# Reading a nanobody interface with a VapC toxin

The target is a VapC family toxin from a type II toxin-antitoxin system of a Candidatus Diapherotrites archaeon. The binder is a nanobody of 126 residues, numbered sequentially rather than by an antibody scheme. All structures and outcomes here are computed, and none comes from an experiment.

Target sequence: MTCLESDFLIALMHKDAEAVQKFLNLEKGSLPLCITPITAAELFHGAFKSKNPSELEKVESVLSALGFLYFDFLSAKYCGSIMAFLDKAGHIGDLDTLTGAICARYGETLVTKNIKHFSKIKNLKIETW

Starting nanobody: EVQLLESGGGLVQAGDSLRLSCAASGRTSFIKSTGWFRQAPGKEREFVAAINKRSGNTYYADSVKGRFTISRDNAKNTVYLQMNSLKPEDTAIYYCAAQSVFIPGDPPREENYYYWGQGTQVTVSS

In silico complex, binder last:
């Protein structure tokens, strides 16, 4: 599968030209598109912060179209391992660590512009947009 | 990929009815709304009708209100255009088009449709 990060989905919702082009290319591919619970929570946070009911509806519509990578027992083990490594290599923030750990646990490619943070996660495949 | 396939076009007499179908396949969960555009010879393509997949809200061009009805069958991933009281000026190629849940846009605006069928001919003789 291909996992979509918050920055990409937000850019899509704002009709960013690079994001739209990347999405049209991904749509033509055969791999299912998915999201982590962390990314879903970030989108909901933005929607509730706006206090605009139409923003909540947009987020729910987008999330209903994506596969969902659940945070399972192996995700927790992966996350602990990555956090221990980052204690020495430099922290990237808890939400990014959780997102990257889930994608790495499932062996899925993460679509993001935050190469600096996510490249620190061992065995994580990254595609920029 | 989202693929759209139109059917139900043909040759009819003025006053007749036709029902067009648009069957979606592939990544159908990406579809926000499905609609119809039409293009008569020598004219620009124009919006006809659209229906939102989740809410069922409908939109119609003024030229077809009261005569055309758009509906959906989400289980079959199919949208229908019931065209009643057809007139010669309804003669056109009818295109099924769909909007993405990921990319916002106003239903009447052609530029907001990223998925397109190949079209089906409707000819209304007097």
């Amino acid at each position: 599968m291909t996992c979509l990060e918050s920055d990409f989905l937000i850019a899509l919702m704002h009709k960013d030209a690079e994001a739209v082009q990347k999405f049209l290319n991904l749509e033509k591919g055969s791999l299912p598109l998915c999201i982590t619970p962390i990314t879903a929570a970030e989108l909901f946070h933005g929607a509730f912060k706006s206090k605009n009911p139409s923003e909540l509806e947009k987020v729910e519509s987008v999330l209903s179209a994506l596969g969902f990578l659940y945070f399972d027992f192996l995700s927790a083990k992966y996350c602990g391992s990555i956090m221990a490594f980052l204690d020495k290599a430099g922290h990237i923030g808890d939400l990014d660590t959780l997102t990257g750990a889930i994608c790495a646990r499932y062996g899925e490619t993460l679509v993001t512009k935050n190469i600096k943070h996510f490249s620190k996660i061992k065995n994580l495949k990254i595609e920029t947009w | 990929e989202v693929q759209l396939l139109e059917s139900g076009g043909g040759l009819v007499q003025a006053g007749d009815s036709l029902r067009l179908s648009c069957a979606a396949s592939g990544r159908t969960s990406f579809i926000k709304s499905t609609g119809w555009f039409r293009q008569a010879p020598g004219k620009e393509r124009e919006f006809v009708a659209a229906i939102n997949k989740r809410s069922g809200n409908t939109y119609y061009a003024d030229s077809v209100k009261g005569r055309f009805t758009i509906s959906r069958d989400n289980a079959k991933n199919t949208v229908y255009l019931q065209m009643n009281s057809l007139k010669p000026e309804d003669t056109a190629i009818y295109y099924c088009a769909a909007q993405s849940v990921f990319i916002p846009g106003d239903p009447p605006r052609e530029e907001n449709y990223y998925y397109w069928g190949q079209g089906t001919q409707v000819t209304v003789s007097s």

The site on the target is mostly helical. It includes a hydrophobic patch formed by L9, L12, M13, V20, F23, L24, V62, A65 and L66, along with polar residues such as K15, E27, K58 and S61. The starting nanobody meets it with its N-terminus and its CDR1 and CDR3 loops. Each mutant is built on, and compared with, the best design so far, called the parent.

## CDR3 and the hydrophobic patch

The first edit is F102M, and predicted binding to the target is reduced. In the parent, CDR3 residue F102 lies against the target's L9, L12, F23, V62, A65 and L66. Methionine is also hydrophobic, but it trades a broad, rigid ring for a flexible chain. The mutant has no reliably modelled pose, so we cannot tell which contacts survive.

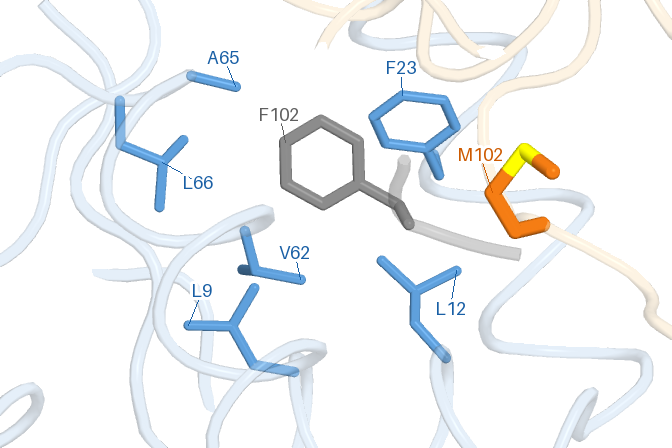
F102M laid onto the parent's pose near target L9, L12, F23 and V62, with the old side chain gray, the new one orange and target residues blue. Here and below, any dashes link polar atoms that lie close in one sampled model; the text goes by what most predictions agree on, which may be fewer bonds.

The mutant carrying I103R and P104R is expected to underperform the parent. The binder's I103 rests on target L12, K15, V20 and F23, and its P104 on M13 and K15. No dependable pose emerges with the arginines. Two positive charges beside a lysine and a greasy surface are plausibly unwelcome, though we cannot apportion the blame.

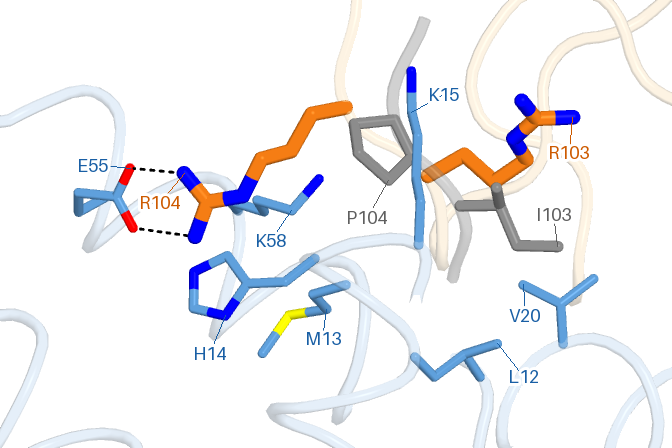
I103R and P104R near target L12, M13, K15 and V20.

For V101A, F102S and Y114F together, the binding outlook is likely negative. In the parent, V101 only grazes target S61, V62 and A65, F102 covers the patch, and Y114 lies on V20 and L24. The mutant's placement is uncertain. Replacing the ring at 102 with a small polar group is the most drastic change and a natural suspect, but it is not isolated here.

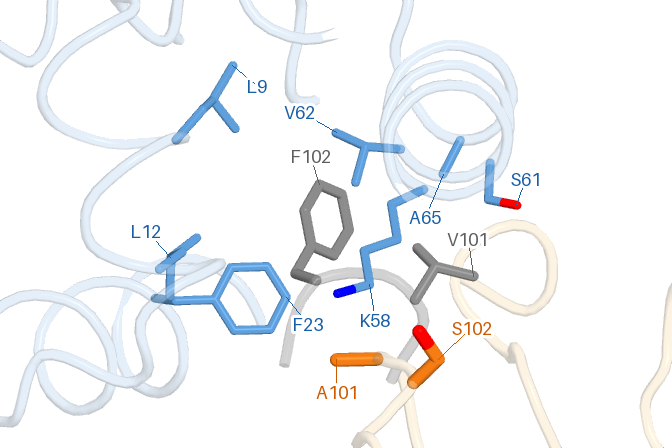
F102S and V101A laid onto the parent's pose near target L9, L12, F23, S61 and V62.

After F102N alone, predicted binding falls. Asparagine offers an amide that needs hydrogen-bond partners, and the target's leucine, valine and phenylalanine side chains around F102 supply none. That mismatch may be why no convincing complex is found.

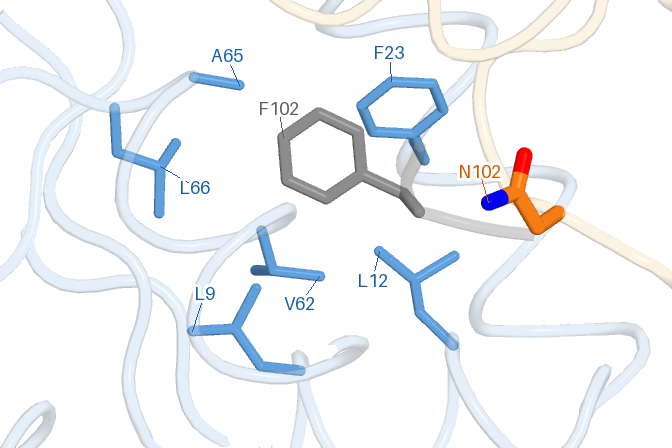
F102N laid onto the parent's pose near target L9, L12, F23 and L66.

A mutant combining R27Q, R54Y and F102Y is modelled as a weaker binder than the parent. The binder's R27, in CDR1, hydrogen-bonds to the backbone of target E27, G29 and L31, while R54, in CDR2, brushes S61 and S64. Glutamine shortens the reach at 27, and tyrosine at 102 brings a hydroxyl to a nonpolar surface. Either could hurt, and the unresolved pose cannot separate the three edits.

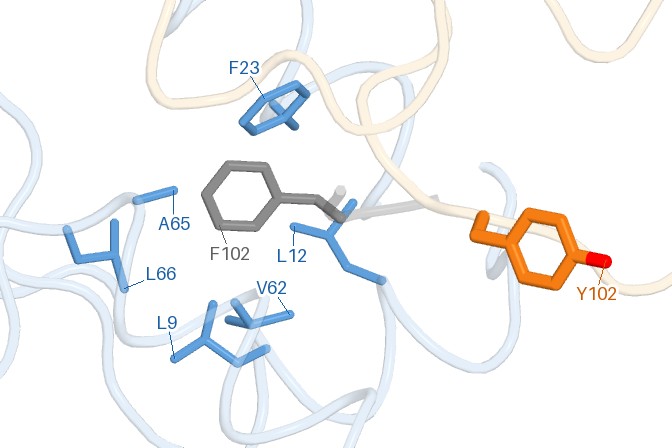
F102Y laid onto the parent's pose near target L9, L12, F23 and V62.

## Along the CDR3 loop

With Q99E, the binding outlook is likely positive, and this mutant becomes the parent. Neither glutamine nor glutamate at this CDR3 position holds a steady contact with the target. Further along the loop, however, P104 gains a backbone hydrogen bond to target K15. The new charge may influence how the loop sits, but the contacts give no direct explanation.

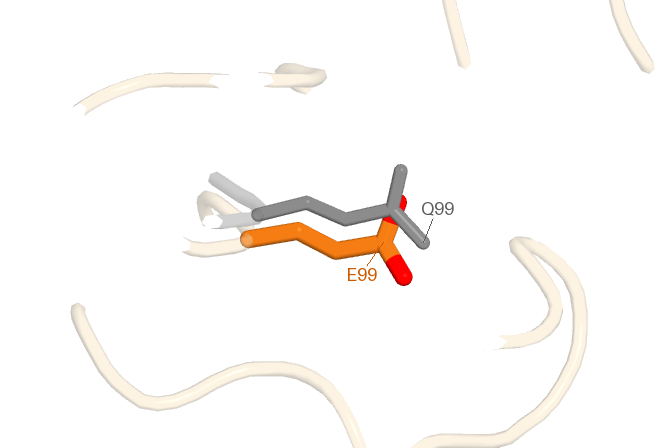
Q99E, with no target residue close enough to be drawn.

Following I103Q, computed binding declines. The parent's isoleucine touches target K15, V20 and F23, and the glutamine mutant cannot be placed with confidence. Unlike the earlier arginine pair, this edit isolates position 103, and it suggests that even an uncharged polar group is a poor match for those neighbours.

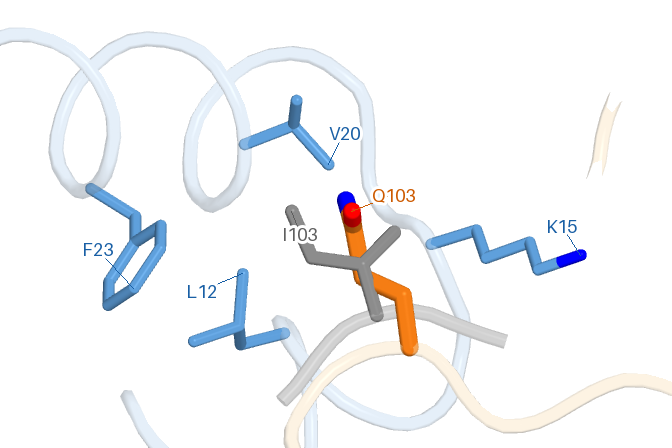
I103Q near target L12, K15, V20 and F23.

The Y114R mutant is predicted to fall far short of the parent. Y114, near the end of CDR3, covers target V20 and L24 with its ring. Arginine puts a charge at that nonpolar spot, and no trustworthy pose remains. A residue with few partners can evidently still matter a great deal.

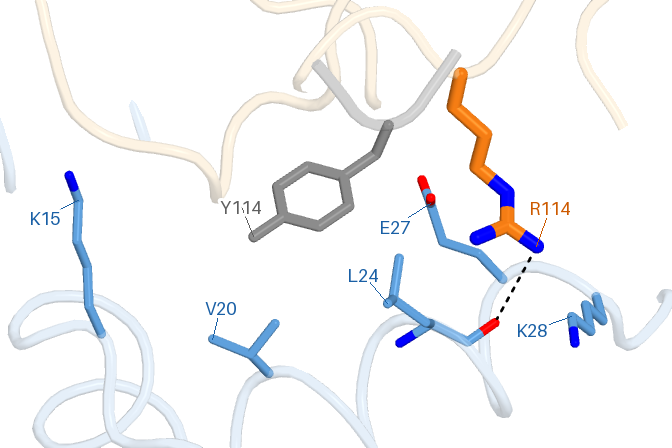
Y114R near target V20, L24, E27 and K28.

For F102M, now on the parent containing E99, the binding outlook is likely positive, and the edit is kept. Methionine retains target L12, F23, V62 and L66 but gives up L9 and A65. The binder also loses the contact of S29 with target A65 and the hydrogen bond from R54 to target S61. These losses do not explain a gain. The same edit fared worse on the starting design, which differs only at 99, so its predicted effect appears to depend on the background.

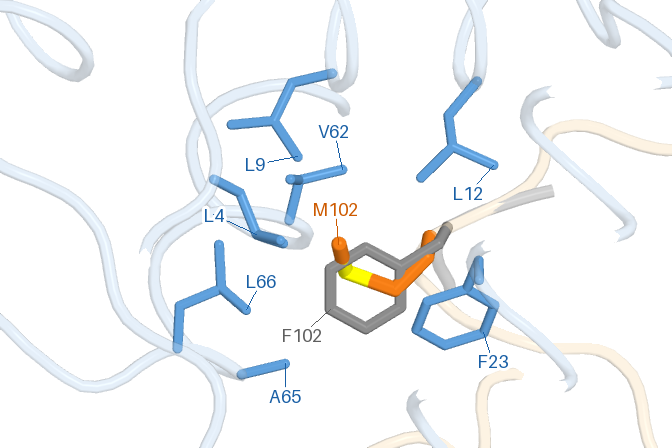
F102M near target L9, L12, F23, V62 and L66.

## The centre and its flanks

After K32Y, S100F and Y115V, predicted binding improves, and all three pass into the parent. In CDR1, K32 has no stable partner, whereas Y32 leans on target K58 and S61. In CDR3, S100 hardly reaches target F23, whereas F100 spreads over F23, L24 and E27. V115 gives up the tyrosine's contact with target E27.

The neighbours adjust too. V101 takes up target V62 as M102 releases it, P104 exchanges target M13 for K58, and the binder's E1 loses a hydrogen bond to target E27. The added aromatic surface is a reasonable explanation for the gain, though no single edit can claim it.

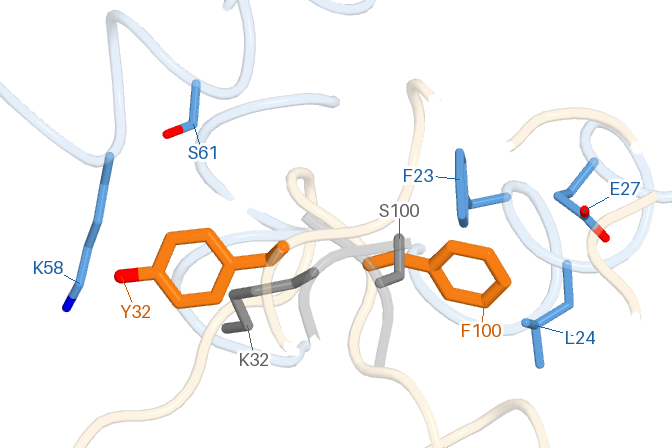
S100F and K32Y near target F23, L24, E27, K58 and S61.

The mutant with M102F and I103M is expected to outperform the parent, and it takes the parent's place. M102 touches only target L12, F23 and L66. The restored ring adds L9 and V62, and the backbone at 102 now hydrogen-bonds to that of target M13. M103 keeps the isoleucine's partners, L12, K15, V20 and F23. Elsewhere, the binder's E1 settles against target E27 and F100 leaves L24. Fuller coverage of the patch may help, but the gain belongs to the pair.

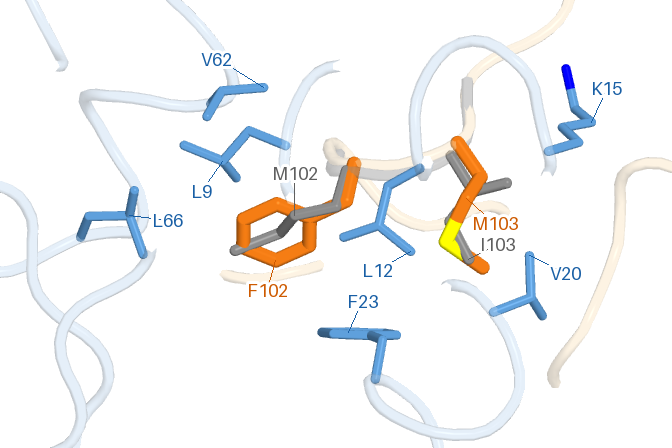
M102F and I103M near target L9, L12, K15, V20 and F23.

For Y32K, R54S and F100P, the binding outlook is likely strongly negative. The parent's Y32 and R54 both rest on target S61, and its F100 on F23 and E27. None of the replacements keeps a steady contact, and F102 also slips off target L9, among other losses. New contacts with target L66, A65 and K15 apparently fail to compensate. Proline may additionally constrain the CDR3 backbone.

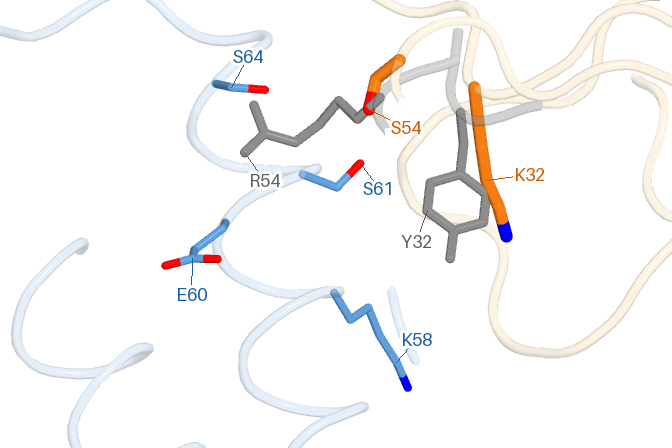
R54S and Y32K near target K58, E60, S61 and S64.

After F102L and G105D, modelled binding is reduced. Leucine reaches the same five target side chains as the ring, but the backbone hydrogen bond to M13 disappears. Position 105 only skims target K15 as either glycine or aspartate, so the new charge earns no salt bridge. F100 regains target L24 while V101 loses V62. The missing hydrogen bond or the loss of glycine's flexibility could be responsible.

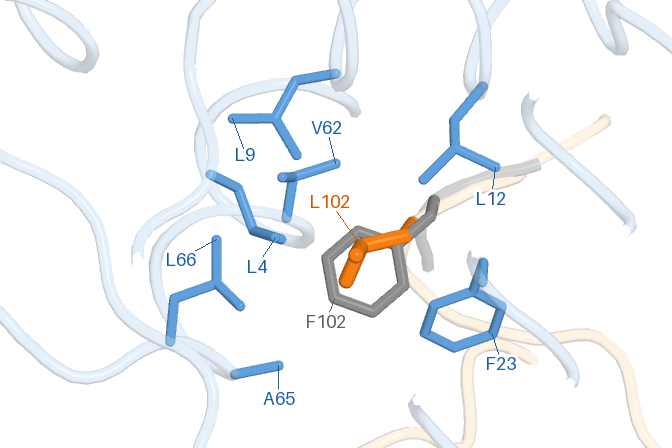
F102L near target L9, L12, F23, V62 and L66.

The mutant bearing R54N, F100Q and F102P is predicted to bind far less well than the parent. It replaces the arginine on target S61 and both CDR3 rings on target F23, and yields no credible pose. Glutamine is polar, while proline is compact and lacks a backbone NH, so much of the hydrophobic core is probably lost at once.

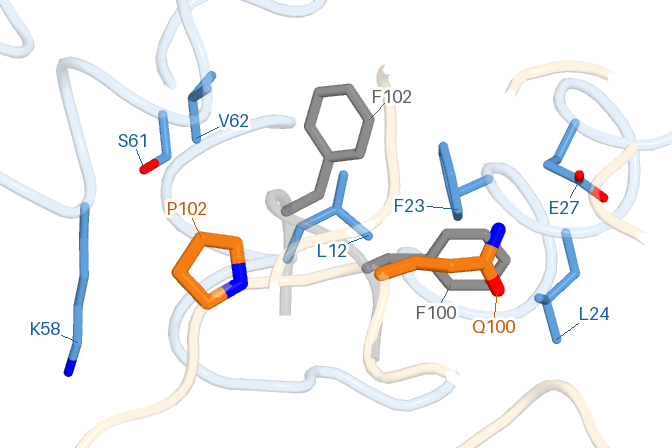
F102P and F100Q laid onto the parent's pose near target L12, F23, E27 and V62.

## CDR1, CDR2 and the CDR3 tip

With R27L, P104Y and G105H, the binding outlook is likely much poorer. The binder's R27 hydrogen-bonds to the backbone of target E27, G29 and L31. Leucine's side chain cannot do this and merely brushes S30 and L31. Y104 keeps the proline's contacts with target K15 and K58, and H105 remains marginal. The binder's E1 trades its packing on target E27 for a salt bridge with K28, while Y32 and V101 leave target S61. The lost arginine network is the most visible cause, although the CDR3 edits may contribute.

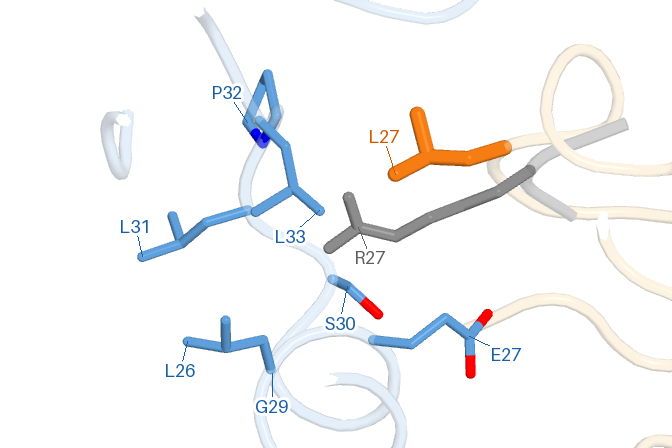
R27L near target E27, G29, S30 and L31.

After N52Q, predicted binding is essentially unchanged, and the parent stays. In CDR2, N52 is only just in touch with target E57, and glutamine makes no lasting contact. The nearby R54 gains packing and a salt bridge with E57. An extra charge pair need not bring an advantage, perhaps because water competes well at the edge of an interface.

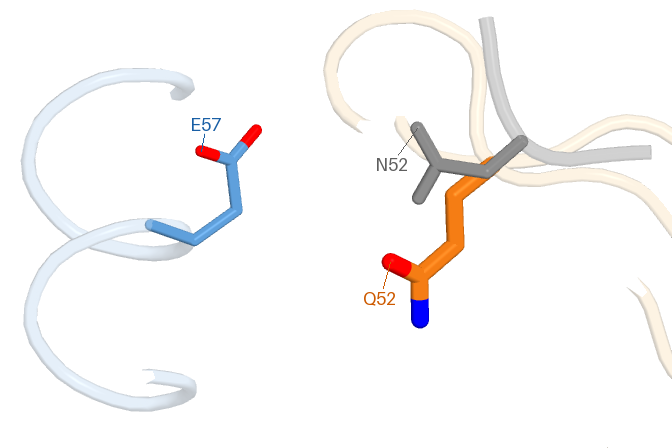
N52Q near target E57.

The F102I mutant is expected to underperform the parent. Isoleucine holds target L12, F23 and V62 but loses L9, L66 and the backbone hydrogen bond to M13. The binder's N112 gains a hydrogen bond to target K15, while E1 and Y32 lose their packing on target E27 and S61. Isoleucine branches close to the backbone and may be the wrong shape to span the patch, despite being hydrophobic.

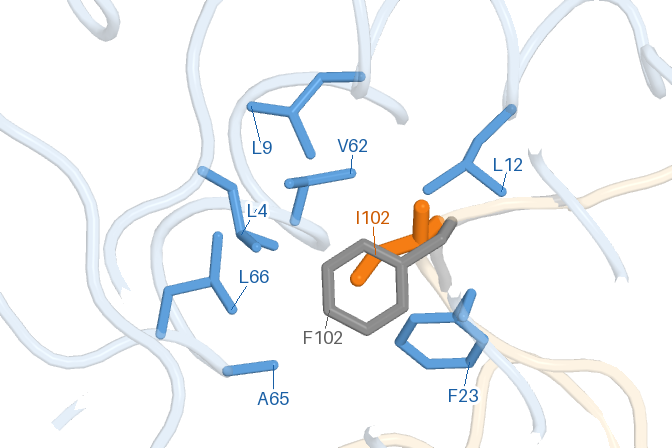
F102I near target L9, L12, F23, V62 and L66.

## What the target asks of a binder

The best design overall is the parent established by M102F and I103M. It carries K32Y, Q99E, S100F, I103M and Y115V relative to the start, with phenylalanine back at 102. It is predicted to bind far better than the starting nanobody, through a confidently modelled interface.

Final nanobody: EVQLLESGGGLVQAGDSLRLSCAASGRTSFIYSTGWFRQAPGKEREFVAAINKRSGNTYYADSVKGRFTISRDNAKNTVYLQMNSLKPEDTAIYYCAAEFVFMPGDPPREENYYVWGQGTQVTVSS

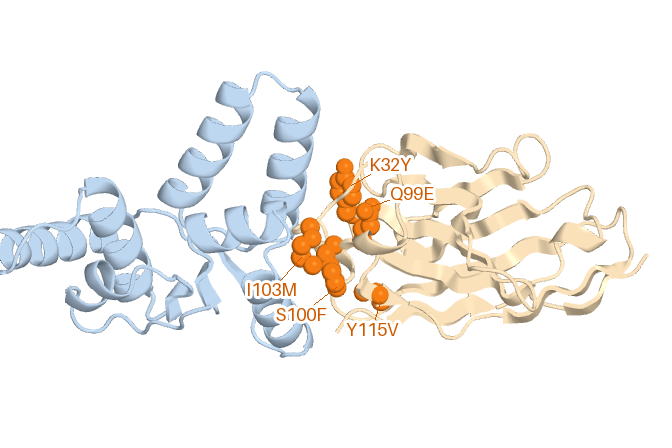
The final complex, with the target pale blue, the binder pale orange and side chains that differ from the start as orange spheres.

The predictions favor a hydrophobic core around target F23, built from the binder's F30, F100, F102 and M103. Position 102 is well served by phenylalanine, which spans target L9, L12, F23, V62 and L66, although methionine wins in one background. Position 103 suits a nonpolar chain such as methionine or isoleucine, and 114 suits tyrosine over target V20 and L24.

Around that core, the predictions favor keeping the binder's R27 to hydrogen-bond with the target's backbone, Y32 against target S61, and E99 despite its lack of direct contacts. The evidence for R27, Y32 and F100 comes only from combined edits, so it is less certain.

The models argue against polar or charged side chains at 102, 103 and 114, and against isoleucine at 102. Mutants with proline at 100 or 102 also fare badly, though always alongside other edits. Covering the nonpolar patch appears to matter more than adding a salt bridge at its rim.